Editing a nanobody against a bacterial single-stranded DNA-binding protein

The surface covered by this binder is a set of beta strands and their connecting loops, with aromatic and aliphatic side chains exposed among charged and polar ones. It belongs to a single-stranded DNA-binding protein from the Chryseobacterium group, and the binder is a nanobody of 113 residues. All structures and outcomes here are computed, with nothing measured in a laboratory.

Target sequence: MSLRNKVTLIGHTGKEVEIFNYENGNKQATVSIATNDYYTKANGEKVEETQWHNLVAYGKTAEVMEKYMPKGKEIAIEGKLTYRSYDDKDGVKRMITEIRVEELVLLGSK

Starting nanobody: QVQLVESGGGLVQPGRSLRLSCAASGYDISEWLMAWYRQAPGKQRELVASINELDDLQYADSVKGRFTISRDNGKNTVYLQMNSLKPEDTAVYYCNVPLLDYWGQGTQVTVSS

Numbering is sequential along each chain and follows no antibody scheme. At the start, the nanobody's N-terminus, CDR1 and part of CDR3 lie along the target's R84 to K89, while CDR2 covers the target's N21 to Q28. Each candidate is built on the running best and compared with it, beginning with the starting design.

The first candidate combines W32F in CDR1 with E53D in CDR2. The tryptophan packs against the target's R84, Y86 and I96, and the glutamate hydrogen-bonds to the target's Y58. The modelled interaction gets much stronger, and both edits enter the running best. F32 still meets R84 and I96, D53 forms a salt bridge with R84, and the binder's L99 and L100 gain packing on I96. A smaller ring and shorter acid may let the loops settle closer, though neither edit can be credited alone.

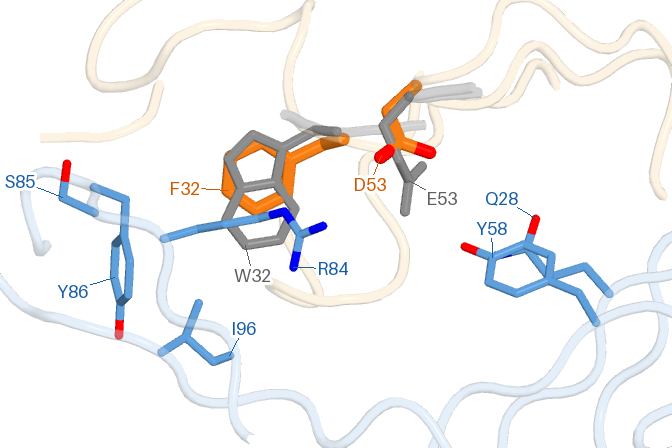
W32F and E53D near the target's Y58, R84, Y86 and I96, with old side chains gray, new ones orange and target residues blue. Each close-up shows one of several predicted models, with close polar atoms joined by dashes; some don't hold up in repeat predictions, and the text doesn't count them.

Y59F removes the hydroxyl from a CDR2 tyrosine that packs on the target's E23 and bonds to it through the backbone. The modelled interaction weakens. Phenylalanine keeps both contacts, although the binder's L99 loses touch with the target's E98. The local contacts do not explain the decline.

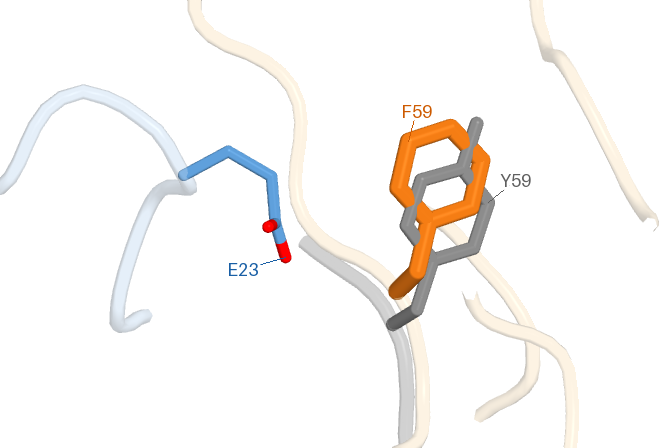
Y59F beside the target's E23.

D56H and L57F come together in CDR2. The aspartate rests on the target's Y22 and hydrogen-bonds to its N24 and N26, while the leucine pairs backbones with its E23. The modelled interaction gets weaker. F57 keeps that pairing and adds packing, but H56 makes neither hydrogen bond, and the binder's D53 loses its salt bridge. The added bulk probably fails to repay the lost polar contacts.

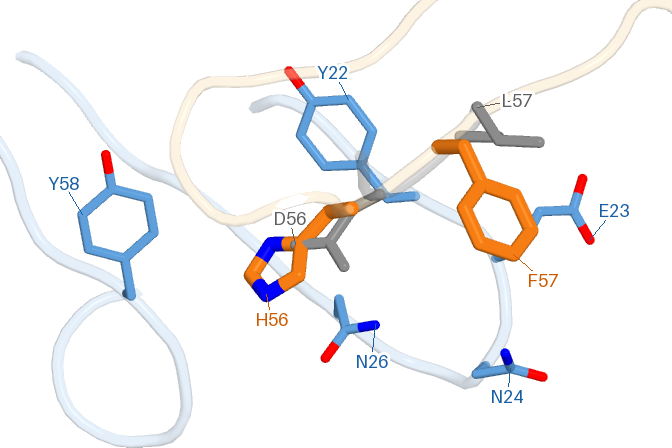
D56H and L57F with the target's Y22, E23, N24 and N26.

The next candidate pairs S50N in CDR2 with Y102D in CDR3. The serine sits against the target's F20, and the tyrosine only grazes the target's D87, D88 and K89. The modelled interaction is far weaker. N50 hardly reaches F20, D102 holds no lasting contact, and the binder's D53 again loses its bridge. Poor fit at F20 or a new acid near the target's aspartates could be responsible.

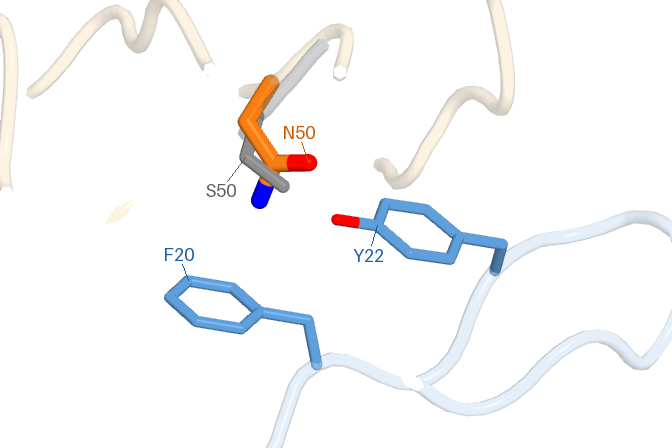
S50N near the target's F20 and Y22.

F32L and S50T replace the ring lying on the target's R84 and I96 and the serine touching its F20. The modelled interaction weakens sharply. The nanobody can no longer be placed with confidence, so there are no new contacts to read. Either losing the flat ring or branching at position 50 might spoil the fit.

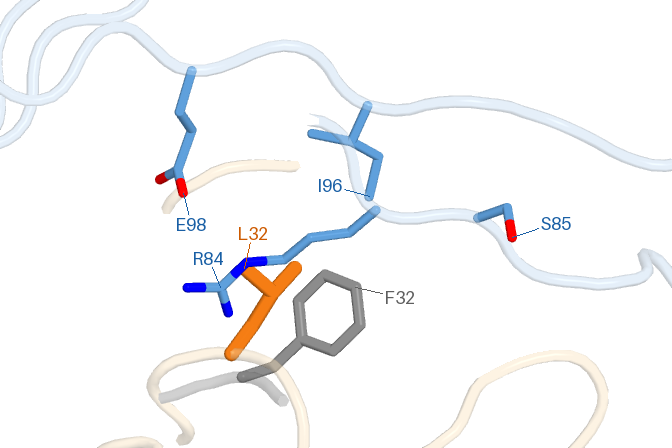
F32L near the target's R84, S85, I96 and E98.

L33P changes a CDR1 leucine that packs on the target's F20. The result is a much weaker modelled interaction, with no reliable binding arrangement. Proline lacks a backbone NH and restricts the chain, so it may distort the end of CDR1.

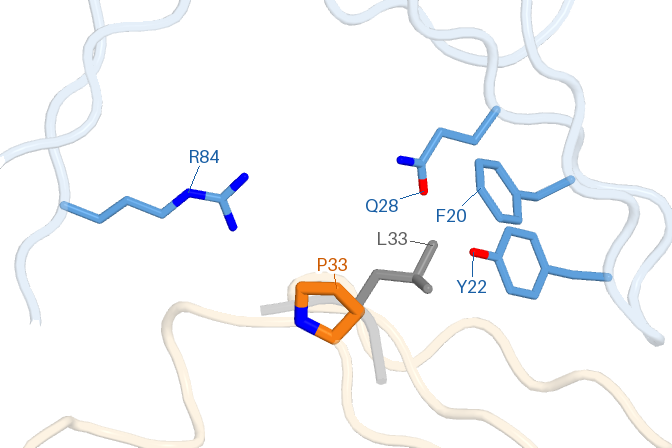
L33P with the target's F20, Y22, Q28 and R84.

Q58Y replaces a CDR2 glutamine lying across the target's F20, N21 and Y22. The modelled interaction gets much weaker. The tyrosine touches only Y22, and the binder's D53 and L99 lose their contacts with the target's R84 and E98. A rigid ring here may push the nanobody out of position.

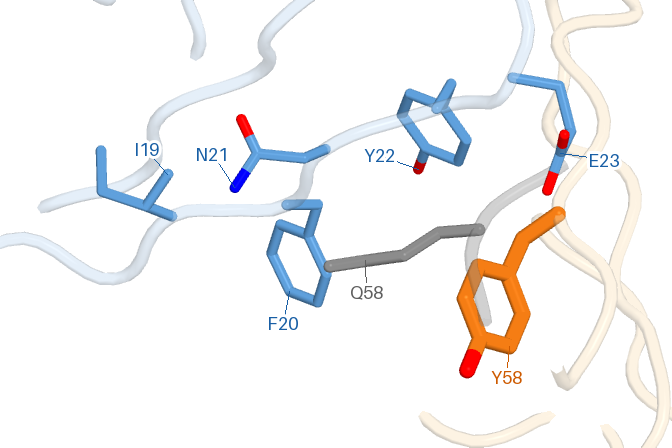
Q58Y beside the target's strand from I19 to E23.

G26D adds a side chain to the CDR1 glycine whose backbone bonds to the backbone of the target's D87. The modelled interaction becomes far weaker, and the complex has no dependable structure. The new acid may repel D87, or the loop may need a backbone shape that glycine adopts more easily.

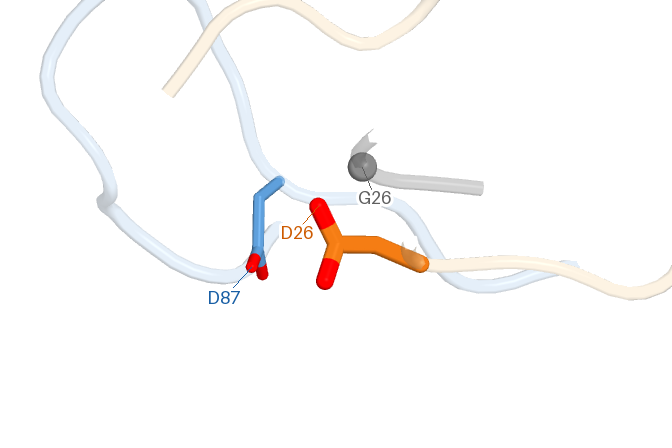
G26D next to the target's D87.

Q58G removes the side chain of the glutamine that covers the target's F20, N21 and Y22. The modelled interaction gets stronger, and this candidate becomes the running best. Glycine merely brushes N21, Y22 and E23, and the binder's Y59 and K64 lose a hydrogen bond and a salt bridge to E23. Lost contacts cannot explain a gain, but given the tyrosine result, relief of crowding is a reasonable inference.

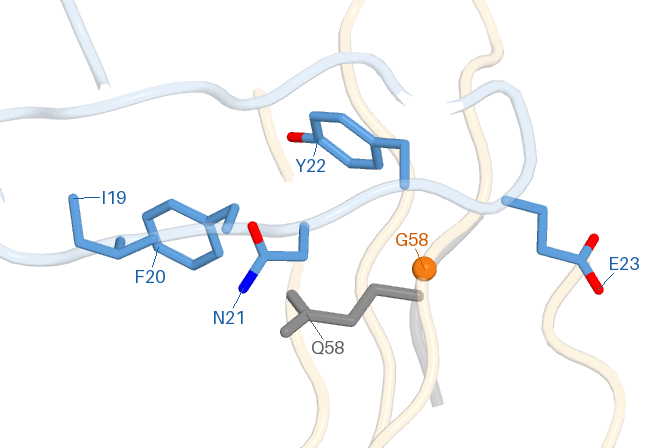
Q58G beside the target's strand from I19 to E23.

L33T puts a small polar residue in place of the leucine on the target's F20. The modelled interaction is essentially unchanged, and the running best keeps leucine. Threonine still packs on F20 and adds a hydrogen bond to the target's Q28, perhaps offsetting its smaller hydrophobic surface.

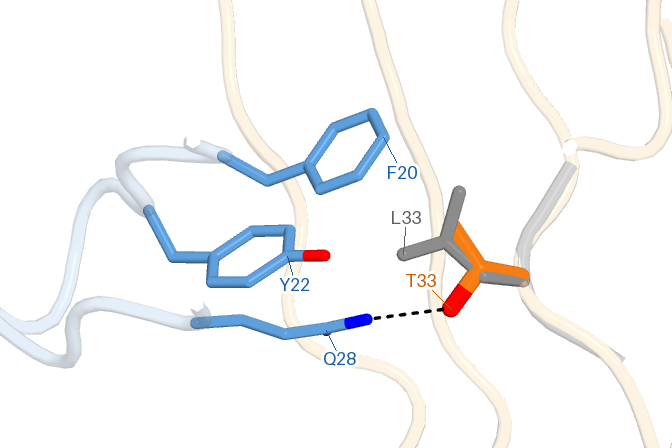
L33T with the target's F20, Y22 and Q28.

D56S and L100K alter the aspartate bonded to the target's N24 and N26 and a CDR3 leucine packed on its Y86 and I96. The modelled interaction weakens greatly. S56 loses the bond to N26, K100 leaves Y86, and the binder's Q1 and V2 lose their backbone bonds to the target's D88 and D87. Lysine probably suits this hydrophobic patch poorly, but the serine may share the blame.

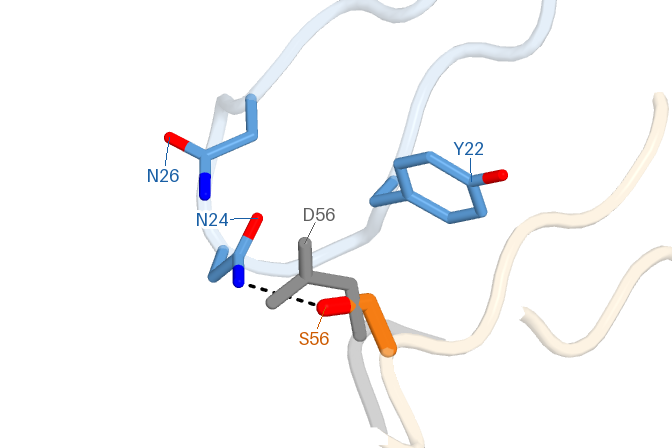
D56S with the target's Y22, N24 and N26.

G58I places a branched side chain where glycine lightly touches the target's N21, Y22 and E23. The modelled interaction is much weaker. Isoleucine packs on Y22, but the binder's L33 comes off the target's F20, and its Y37 loses a hydrogen bond to the target's E18. Bulk here again seems to buy a local contact at the expense of the wider fit.

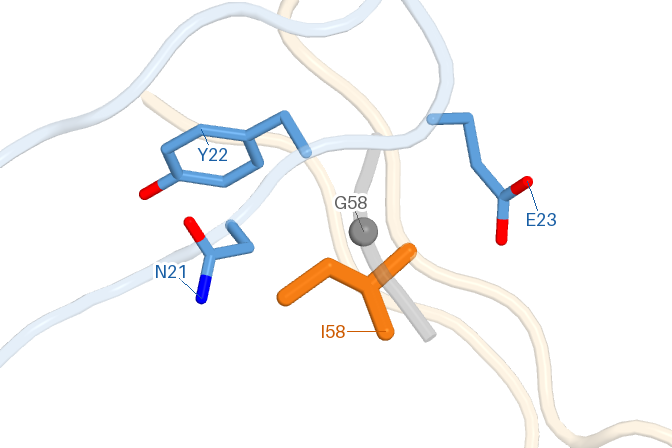
G58I against the target's N21, Y22 and E23.

I29S in CDR1 accompanies P98R in CDR3. The isoleucine has no steady contact with the target, and the proline packs on the target's F20. The modelled interaction stays about the same, so neither edit is kept. S29 makes no lasting contact either, while R98 stays on F20 and forms a salt bridge with the target's E18. An exposed charge pair may earn little once the cost of displacing water is paid.

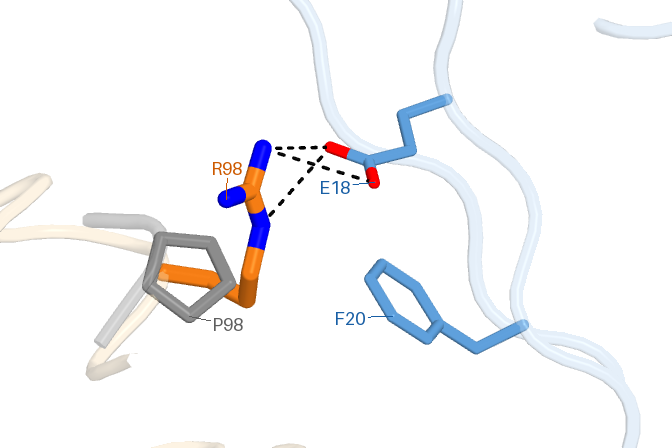
P98R with the target's E18 and F20.

G58Y and L99F introduce rings at the glycine near the target's Y22 and at the CDR3 leucine packed on the target's N54, I96 and E98. The modelled interaction gets far weaker. The new tyrosine touches Y22, F99 trades N54 and E98 for R84, and the binder's L47 leaves the target's F20. Tyrosine at position 58 has already fared badly alone, so the cost of F99 is uncertain.

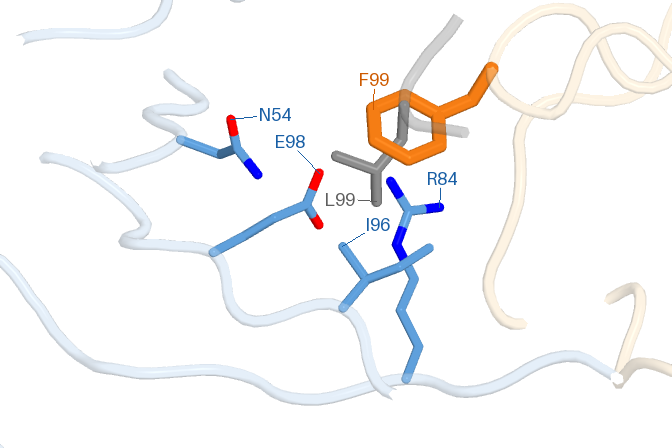
L99F among the target's N54, R84, I96 and E98.

L99Y changes only the leucine on the target's N54, I96 and E98. A large weakening of the modelled interaction follows. The tyrosine hydrogen-bonds to N54 and packs on I96 and R84, but the binder's D53 loses its bridge to R84 and its L100 leaves I96. Like phenylalanine, it reaches over to R84, which suggests that a ring is too large for the space leucine fills.

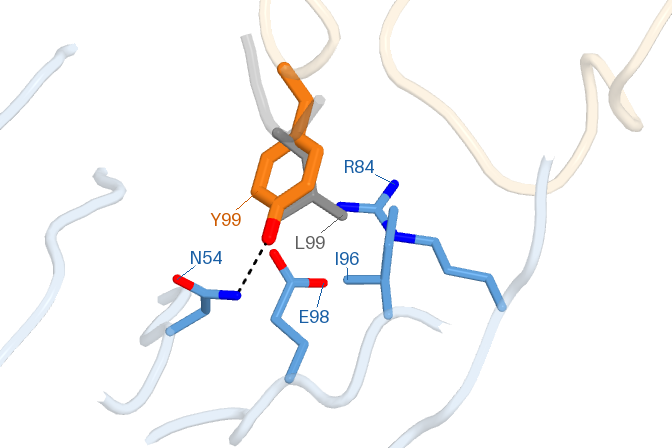
L99Y among the target's N54, R84, I96 and E98.

D55G removes a CDR2 acid that has no persistent contact with the target. The modelled interaction holds level, and the edit is not carried forward. Glycine makes no steady contact either, as expected for a position outside the interface.

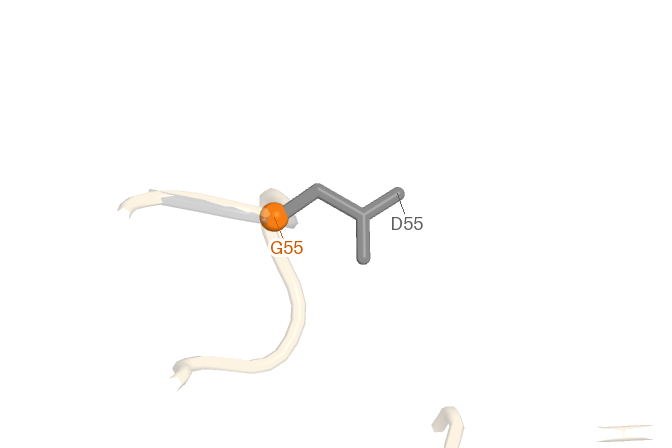
D55G, with no target residue close enough to be drawn.

G26S and F32Y change the glycine bonded to the backbone of the target's D87 and the ring on its R84. The modelled interaction gets weaker. S26 adds a hydrogen bond to D87, and Y32 adds one to the backbone of the target's S85. However, the binder's V2 loses its hold on the target's Y86 and D87. Displacement of the N-terminus, plausibly by the serine, may outweigh the new bonds.

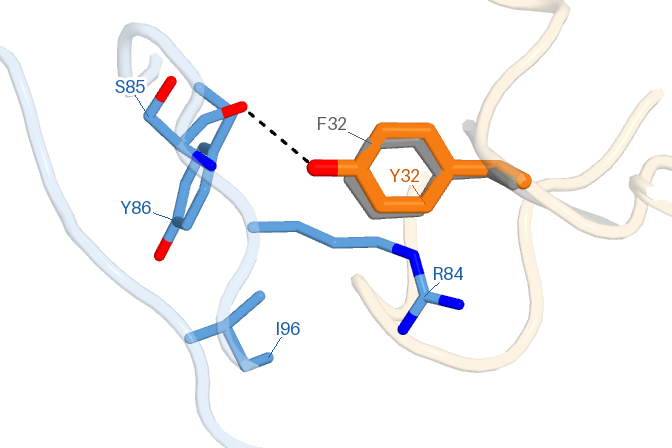
F32Y with the target's R84, S85, Y86 and I96.

F32D and L33N put polar groups in place of the side chains packed on the target's R84 and F20. The modelled interaction is greatly weakened. D32 bridges to R84 and N33 bonds to the target's Q28, but the binder's D53 and N52 lose those same partners. The new residues apparently just take over existing bonds, while giving up hydrophobic surface.

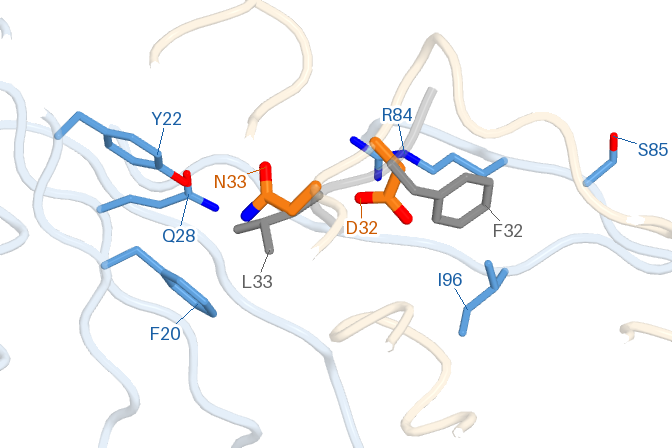
F32D and L33N with the target's F20, Y22, Q28 and R84.

L54E adds a charge at a CDR2 leucine that has no stable contact with the target. The modelled interaction shows no real change, and the leucine stays. The glutamate finds no steady partner, probably because it faces solvent.

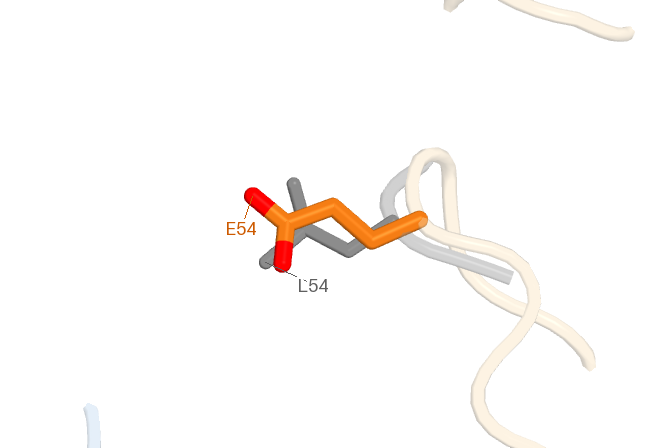
L54E, with no target residue near enough to appear.

The overall best design carries W32F, E53D and Q58G. Its predicted interface is confident, and its modelled interaction is much stronger than that of the start.

Final nanobody: QVQLVESGGGLVQPGRSLRLSCAASGYDISEFLMAWYRQAPGKQRELVASINDLDDLGYADSVKGRFTISRDNGKNTVYLQMNSLKPEDTAVYYCNVPLLDYWGQGTQVTVSS

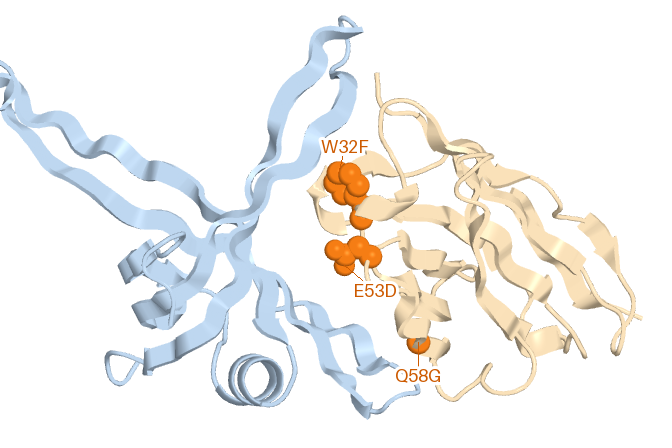
The whole final complex, with the target pale blue, the binder pale orange and side chains that differ from the start as orange spheres.

The predictions favor a binder that covers two patches of this target. Around the target's R84, Y86 and I96, they favor phenylalanine at binder position 32 together with aspartate at 53, which pairs with R84, and leucines at 99 and 100. Binder residues V2 and G26 secure the neighbouring strand through backbone bonds to the target's D87, and glycine is the preferred residue at 26.

Around the target's F20 and Y22, the predictions favor leucine or threonine at binder position 33 and glycine at 58. They also favor retaining S50, Y59 and D56, whose acid bonds to the target's N24 and N26, although only Y59 is changed on its own. Positions 54 and 55 appear tolerant, as do 29 and 98 when edited together.

The changes to avoid are bulk at binder position 58, rings at 99, proline at 33, an acid at 26 and probably a charge at 100. Added hydrogen bonds and salt bridges bring no predicted benefit when they displace others or disturb the packing on either patch.